A nanobody against an Lrp/AsnC ligand binding domain

A proline sits in a surface loop of the target, just after an aspartate and an arginine, and near a helix rich in acidic side chains. This patch belongs to an Lrp/AsnC ligand binding domain-containing protein from Actinoallomurus, and the binder is a 121-residue nanobody. All structures and outcomes here come from a prediction model, and real binding could differ.

Target sequence: MATVSTKSDRTTVIEALVRIRMADQVPPEPFETWLRDRPAVRGVWSLSGDCDYEIRLTTASLDELTAELRALRHQGVEQTNTCLLLREIF

Starting nanobody: QVQLQESGGGVVGPGGSLRLACAFSGRIDDNSVMAWFRQTPGEERDFVAAISLGSGSASYGDFVEGRFTITRDNAKNTVNLQMNFLKPEDTADYYCAARVDPNGYSPYDYWGQGTQVTVSS

A model of the two together, with the target as the first chain:
């Protein structure tokens, strides 16, 4: 058992929603498989409209988030839009 | 339950190397994530590296700049951090962390007690 039982009250939680558009001709299955394996990814949705995916990232710090966004941008992504979740209303 | 125990910290000169290990036991599986963070007194915690246990896919903090490598050892149930080209600014307590519950509120459910790395100039 880990002897330091730090409940979430002292742990920083950074949540982000990232909307992305893939570059033309990038196959979806390798990208979706790569996303499944990423440490910070908590959810992935395929979207209709102007963007291809919405990705939920949950990290313990802003620099962890930045590292994951950097990795994401190397995957044939044309555009990203990142919003931080500030508080849950419901 | 999950137990995490760090080892491998110590004192080294600039440019030196250290290898940290985090031994884990309990309900950890291929869907789990293990990570290293570091902290110096009075400062916020820095993200060092994370690895997905199933795939071995890794993420690194910007300051790492290719100097550290996180790996897993399936046979020994450890996650290792190989640290090369150490600088005085790498001096910190290094903490192992684990995410076991993919639906939990916290990004990491368990934290170790830390192991000190000191890079003396």
């Amino acid at each position: 058992m880990a002897t330091v039982s730090t409940k979430s009250d002292r742990t920083t939680v950074i949540e982000a929603l990232v909307r992305i558009r893939m570059a033309d001709q990038v196959p979806p299955e390798p990208f979706e498989t790569w996303l499944r394996d990423r440490p910070a990814v908590r959810g992935v949705w395929s979207l209709s409209g102007d963007c291809d995916y919405e990705i939920r990232l949950t990290t313990a710090s802003l620099d962890e988030l930045t590292a994951e966004l950097r990795a994401l941008r190397h995957q044939g992504v044309e555009q990203t839009n990142t919003c931080l979740l500030l508080r849950e209303i419901f | 339950q999950v137990q995490l125990q760090e080892s491998g910290g110590g004192v080294v000169g600039p440019g030196g190397s250290l290898r940290l290990a985090c031994a884990f036991s309990g309900r950890i599986d291929d869907n789990s994530v293990m990570a290293w963070f570091r902290q110096t007194p009075g400062e916020e915690r820095d993200f060092v590296a994370a690895i997905s246990l199933g795939s071995g896919s890794a993420s690194y903090g910007d300051f790492v700049e290719g100097r550290f490598t996180i790996t897993r050892d399936n046979a020994k149930n450890t996650v290792n951090l190989q640290m090369n080209f150490l600088k005085p600014e790498d001096t910190a307590d290094y903490y192992c962390a684990a995410r076991v519950d993919p639906n939990g509120y916290s990004p990491y459910d368990y934290w170790g007690q830390g192991t000190q790395v000191t890079v003396s100039s």

Numbering is sequential along each chain, with no antibody scheme applied. At the start, the binder's CDR2 lies along target D37, R38 and P39. Its CDR3 reaches target V13, R42, T58 to A60 and E64, while its framework meets the target helix around D63 and R70. Mutations always refer to the binder, and each trial is compared with the best design so far.

Trial 1 makes Y108F in CDR3, and the result is a large predicted loss. The tyrosine rests against target A60 and E64 and hydrogen bonds to E64. With phenylalanine, the model cannot place the binder reliably. Only the hydroxyl has gone, which suggests that its bond to the glutamate matters.

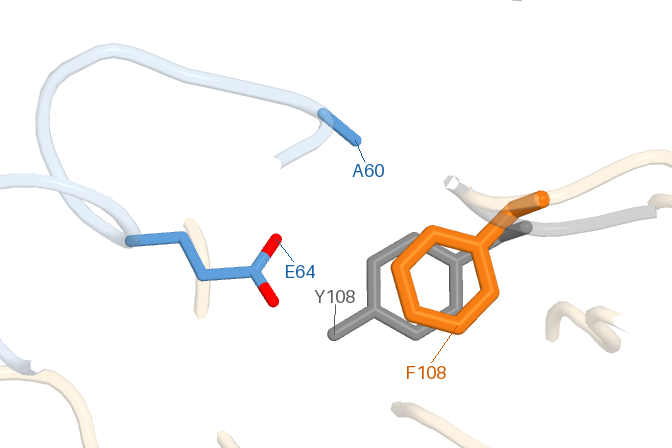
Y108F beside target A60 and E64, with the old side chain gray, the new one orange and target residues blue. Throughout, dashed lines are the polar contacts of just the one model drawn; the description keeps to bonds found in a majority of the models.

Trial 2, P107G, brings a large predicted loss. This CDR3 proline nestles against target V13, T58, T59 and A60, and the glycine variant has no dependable pose. Glycine removes the ring and frees the backbone, so both packing and loop shape probably suffer.

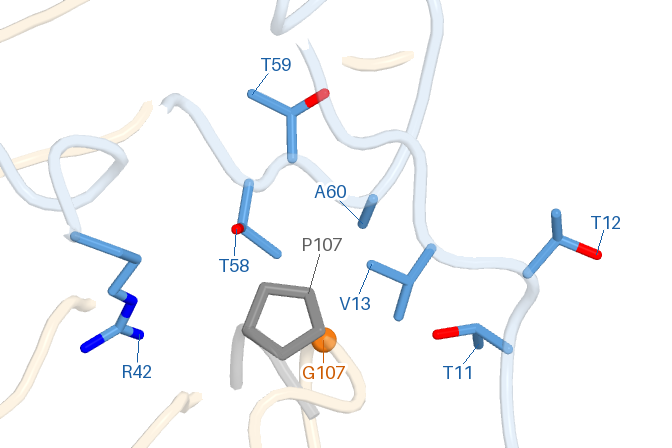
P107G with target V13 and T58 to A60.

Trial 3 pairs P102K with Y105F in CDR3 and gives a predicted gain. The lysine keeps the proline's backbone hydrogen bond to target R42, while the phenylalanine only grazes target V13, against which the tyrosine packs. These contacts do not explain the gain, and neither mutation can be credited alone. Both are carried forward.

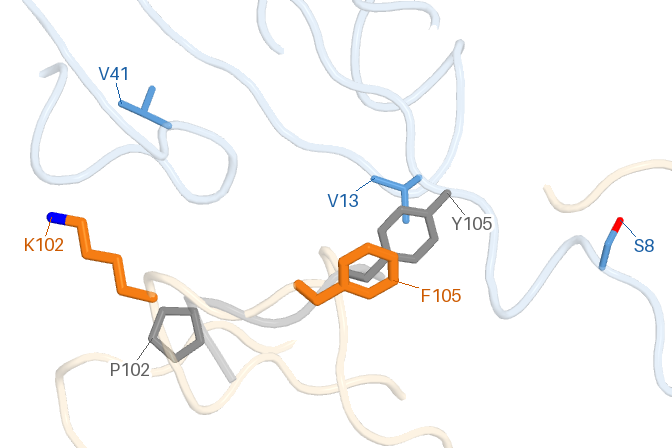
P102K and Y105F with target S8, V13 and V41.

Trial 4 combines S57Y, S59F, P107L and Y108N, for a large predicted loss. No convincing complex forms. Aromatic rings replace small CDR2 serines beside target D37 and R38, and CDR3 gives up both its proline and the tyrosine that bonds to target E64. Any of these could be responsible.

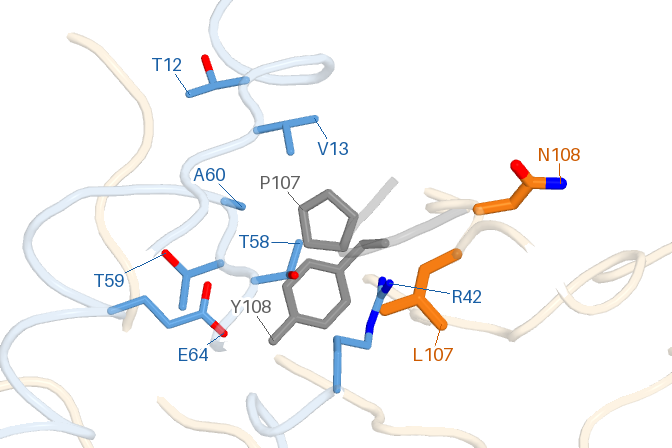
P107L and Y108N laid onto the earlier pose, near target V13, A60 and E64.

In trial 5, S57G, R99I, S106A and P107K together produce a large predicted loss, with no trustworthy pose. Isoleucine cannot make the side-chain hydrogen bond from binder R99 to the backbone of target P39. Lysine also puts a charge where the proline meets a largely nonpolar patch, though the causes cannot be separated.

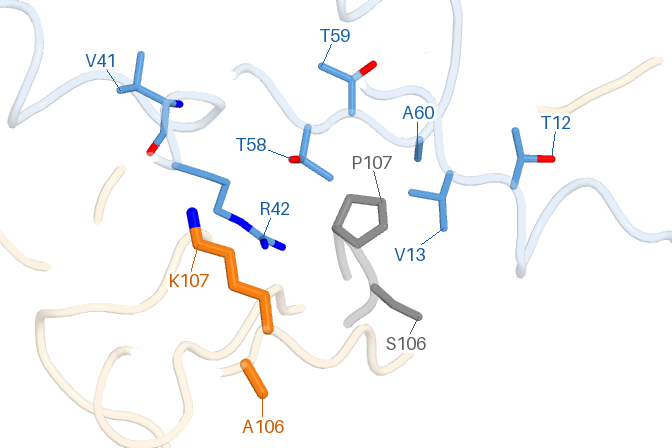
P107K and S106A laid onto the earlier pose, near target V13, R42 and A60.

Trial 6 introduces A50R, R99Q, N103S and S106D, and a large predicted loss follows. The binder's placement becomes uncertain. In CDR2, a long arginine replaces the alanine against target P39, while CDR3 changes at the residues that meet target P39 and R42. Crowding or disturbed hydrogen bonds could each contribute.

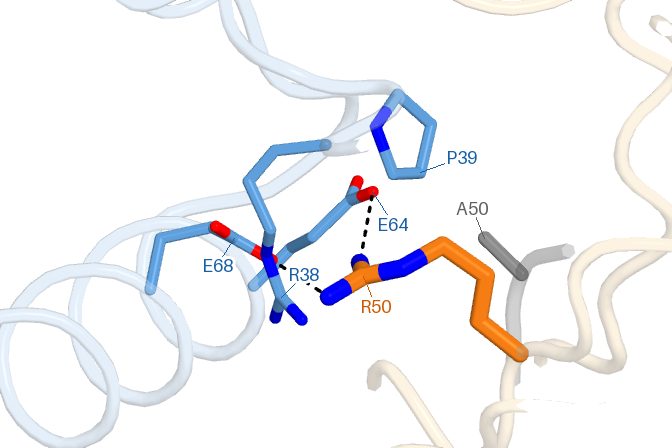
A50R with target R38, P39, E64 and E68.

Trial 7 is K102Y, a large predicted loss. The lysine's backbone hydrogen bond to target R42 gives way to a glancing contact. Since proline and lysine both support that bond, the aromatic ring may act by nudging the loop out of position.

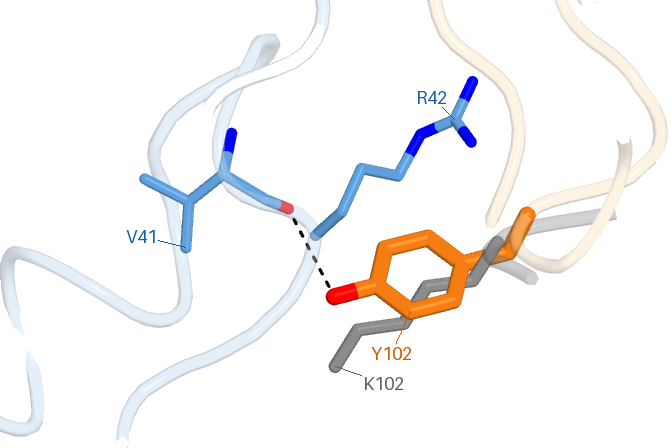
K102Y beside target V41 and R42.

With G104E, trial 8 registers a large predicted loss. This CDR3 position loses its backbone hydrogen bond to target R42, and framework F47 loses one to target D63. New contacts with target T6, K7 and T58 do not compensate. A glutamate near an arginine looks attractive, but the loop may need glycine's flexibility here.

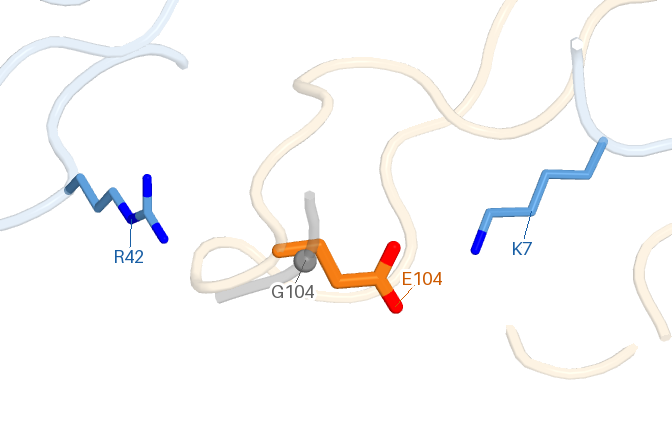
G104E near target K7 and R42, with the old binder laid onto the new pose.

Trial 9 tests Y108D and shows a large predicted loss. The model finds no reliable arrangement. Aspartate lacks the ring that covers target A60, and it offers a negative charge to target E64 in place of a hydrogen bond donor, which probably repels it.

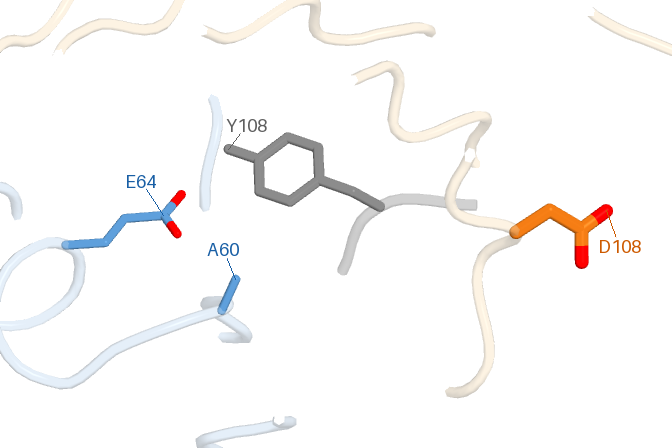
Y108D laid onto the earlier pose, beside target A60 and E64.

Trial 10 joins S55G, S57G, A58T and P107G, and the outcome is a predicted loss. Both new CDR2 glycines make backbone hydrogen bonds to target D37, and binder T58 keeps the backbone bond to target R38. However, binder S52 loses its bond to D37, and G107 only brushes target T11 and V13. A pose survives without the proline this time, but the added contacts apparently fall short of replacing those lost.

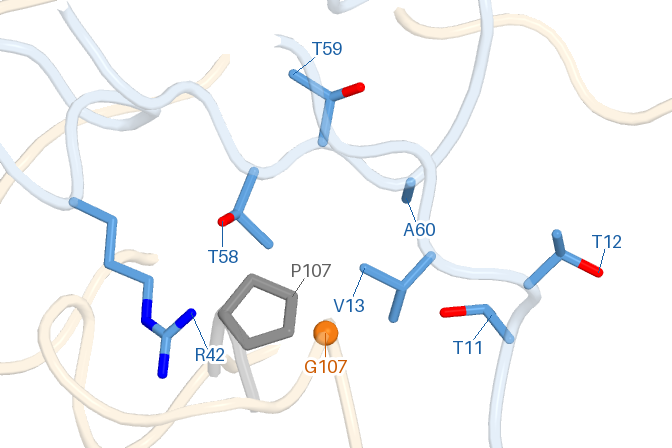
P107G with target T11, V13 and T58 to A60.

Trial 11 makes S55H in CDR2 and yields a predicted gain. Like the serine, the histidine lies against target D37, and it adds a backbone hydrogen bond. Binder S52 and G56 also make new bonds to D37, so the likely benefit is a better fit of the whole loop around the aspartate. H55 is kept.

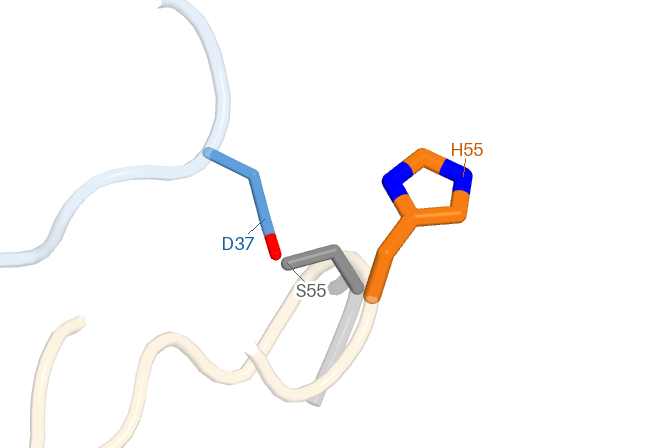
S55H beside target D37.

For trial 12, S57H, the model returns a large predicted loss. The histidine retains the serine's packing and hydrogen bonds with target D37, but the pose shifts and binder G56 loses its bond to that residue. The larger ring may disturb the neighboring backbone.

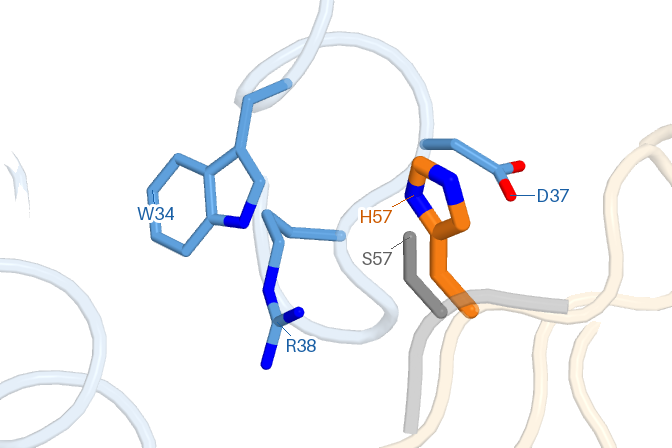
S57H with target W34, D37 and R38.

Trial 13 combines A50H, A58E, D109E and Y110L, giving a predicted gain. Where alanine meets only target P39, histidine also packs against target E64 and E68 and hydrogen bonds to both. Binder E58 keeps the backbone bond to target R38, and in the shifted pose binder S57 and S59 gain contacts with R38. The two CDR3 replacements make no lasting contact. A polar ring suits the pair of glutamates, but its contribution is not isolated. All four mutations are carried forward.

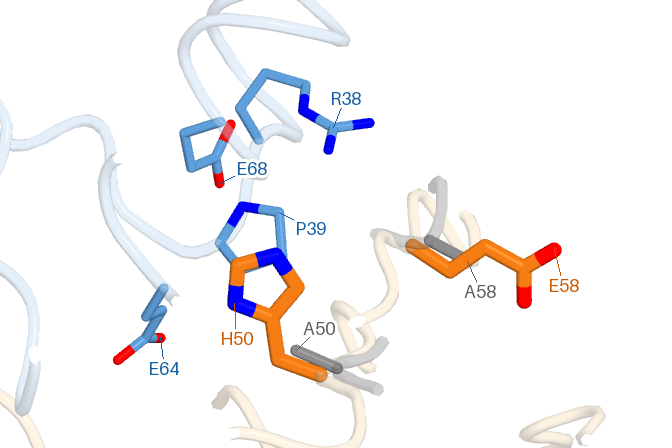
A50H and A58E with target R38, P39, E64 and E68.

Trial 14, Y108L, leads to a large predicted loss and leaves the pose unresolved. Leucine could cover target A60 but cannot hydrogen bond to target E64. Together with the phenylalanine and aspartate results, this points to a need for a donor held at tyrosine's reach.

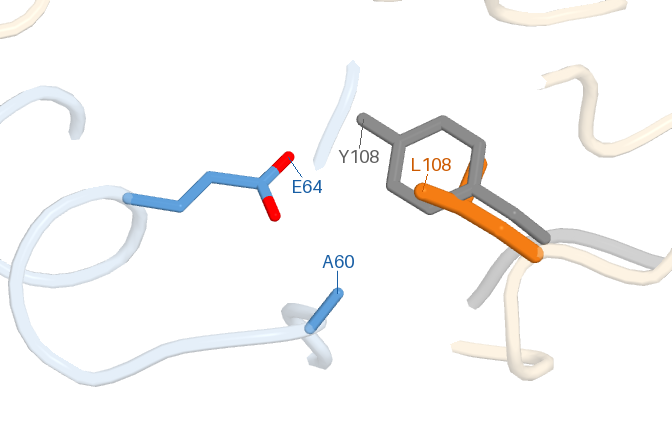
Y108L laid onto the earlier pose, beside target A60 and E64.

In trial 15, S52T and G54E cause a large predicted loss, and no credible complex remains. The serine packs against target D37 and hydrogen bonds to it, while the glycine lies just within reach. Threonine's extra methyl may crowd the loop, or the glutamate may repel the aspartate.

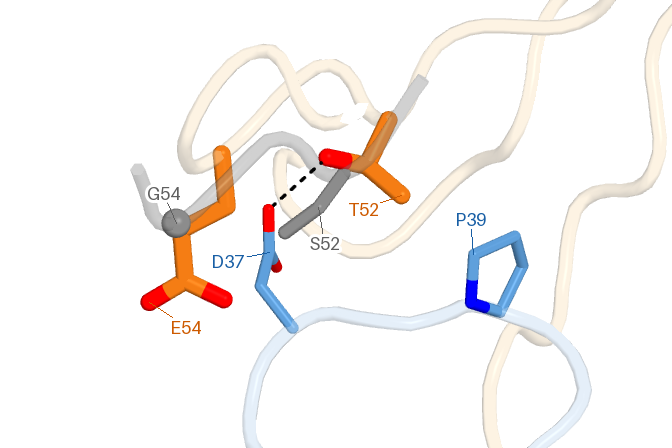
S52T and G54E near target D37 and P39.

Trial 16 makes S57R and S59N, with a large predicted loss. Binder S57 bonds to target D37 and binder S59 to target R38, but the variant cannot be positioned with confidence. An arginine might pair with D37, yet it also brings bulk and positive charge next to R38. The asparagine's share is unknown.

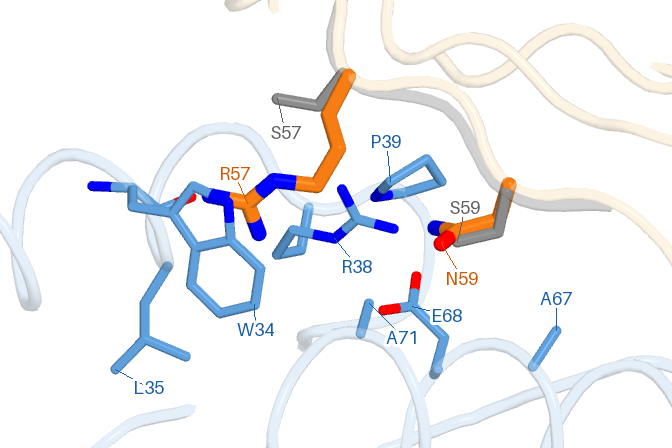
S57R and S59N laid onto the earlier pose, near target W34, R38 and E68.

A pairing of H50L and S59M in trial 17 gives a large predicted loss, without a reliable pose. These nonpolar side chains cannot make the histidine's bonds to target E64 and E68 or the serine's bond to target R38. They probably leave those charged groups short of partners.

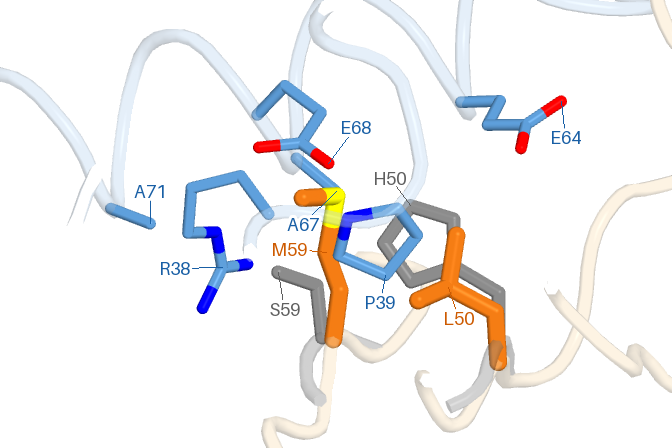
H50L and S59M laid onto the earlier pose, near target R38, E64 and E68.

Trial 18 reverses a charge with K102D, and the effect is a large predicted loss. By now the lysine only skims target R36 and R42, and the aspartate holds no contact. The pose shifts, framework R45 lets go of target D9, and binder H50 no longer packs against target E68. The cause seems indirect, and local contacts do not explain it.

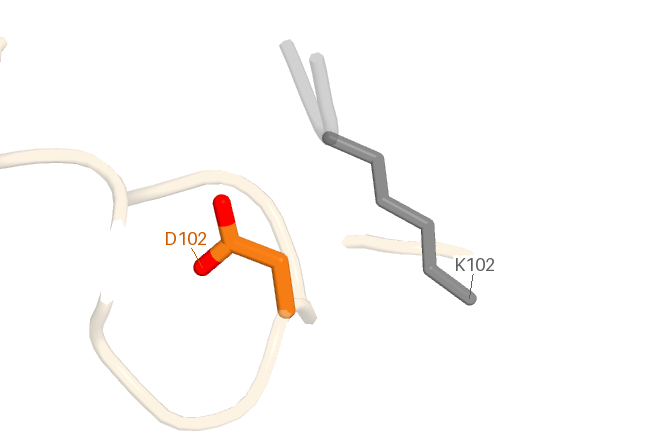
K102D, with the old binder laid onto the new pose and no target residue close enough to draw.

The best design overall comes from trial 13 and carries A50H, S55H, A58E, P102K, Y105F, D109E and Y110L. It shows a large predicted gain over the start, and its interface is modelled with confidence.

Final nanobody: QVQLQESGGGVVGPGGSLRLACAFSGRIDDNSVMAWFRQTPGEERDFVAHISLGHGSESYGDFVEGRFTITRDNAKNTVNLQMNFLKPEDTADYYCAARVDKNGFSPYELWGQGTQVTVSS

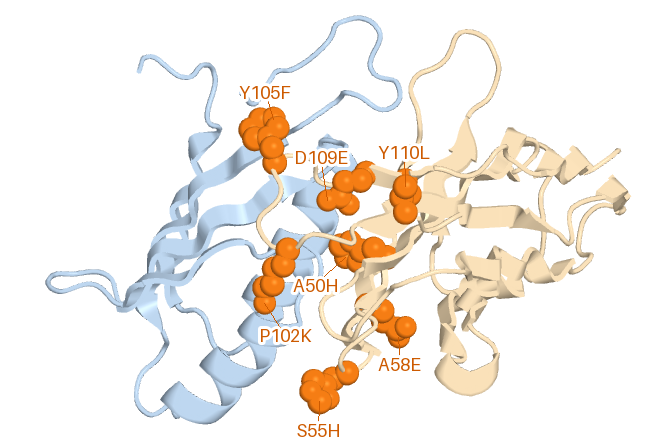
The final complex, with the target pale blue, the binder pale orange and side chains that differ from the start as orange spheres.

The predictions favor a binder that holds this target with both CDR2 and CDR3. In CDR3, they favor tyrosine at 108 to bond to target E64, proline at 107 against target V13 and T58 to A60, and glycine at 104 beside target R42. In CDR2, they favor histidine at 55 and a small serine at 57 around target D37. With less direct evidence, they support serines at binder positions 52 and 59 and a histidine at 50 that reaches target E64 and E68. Framework F47 against the target helix and the salt bridge from binder D62 to target R70 are present in both the starting and final designs, though untested.

The predictions disfavor removing the hydroxyl at binder position 108, enlarging 57, or putting tyrosine at 102. They also disfavor acidic side chains at 102 and 104, even with target arginines nearby.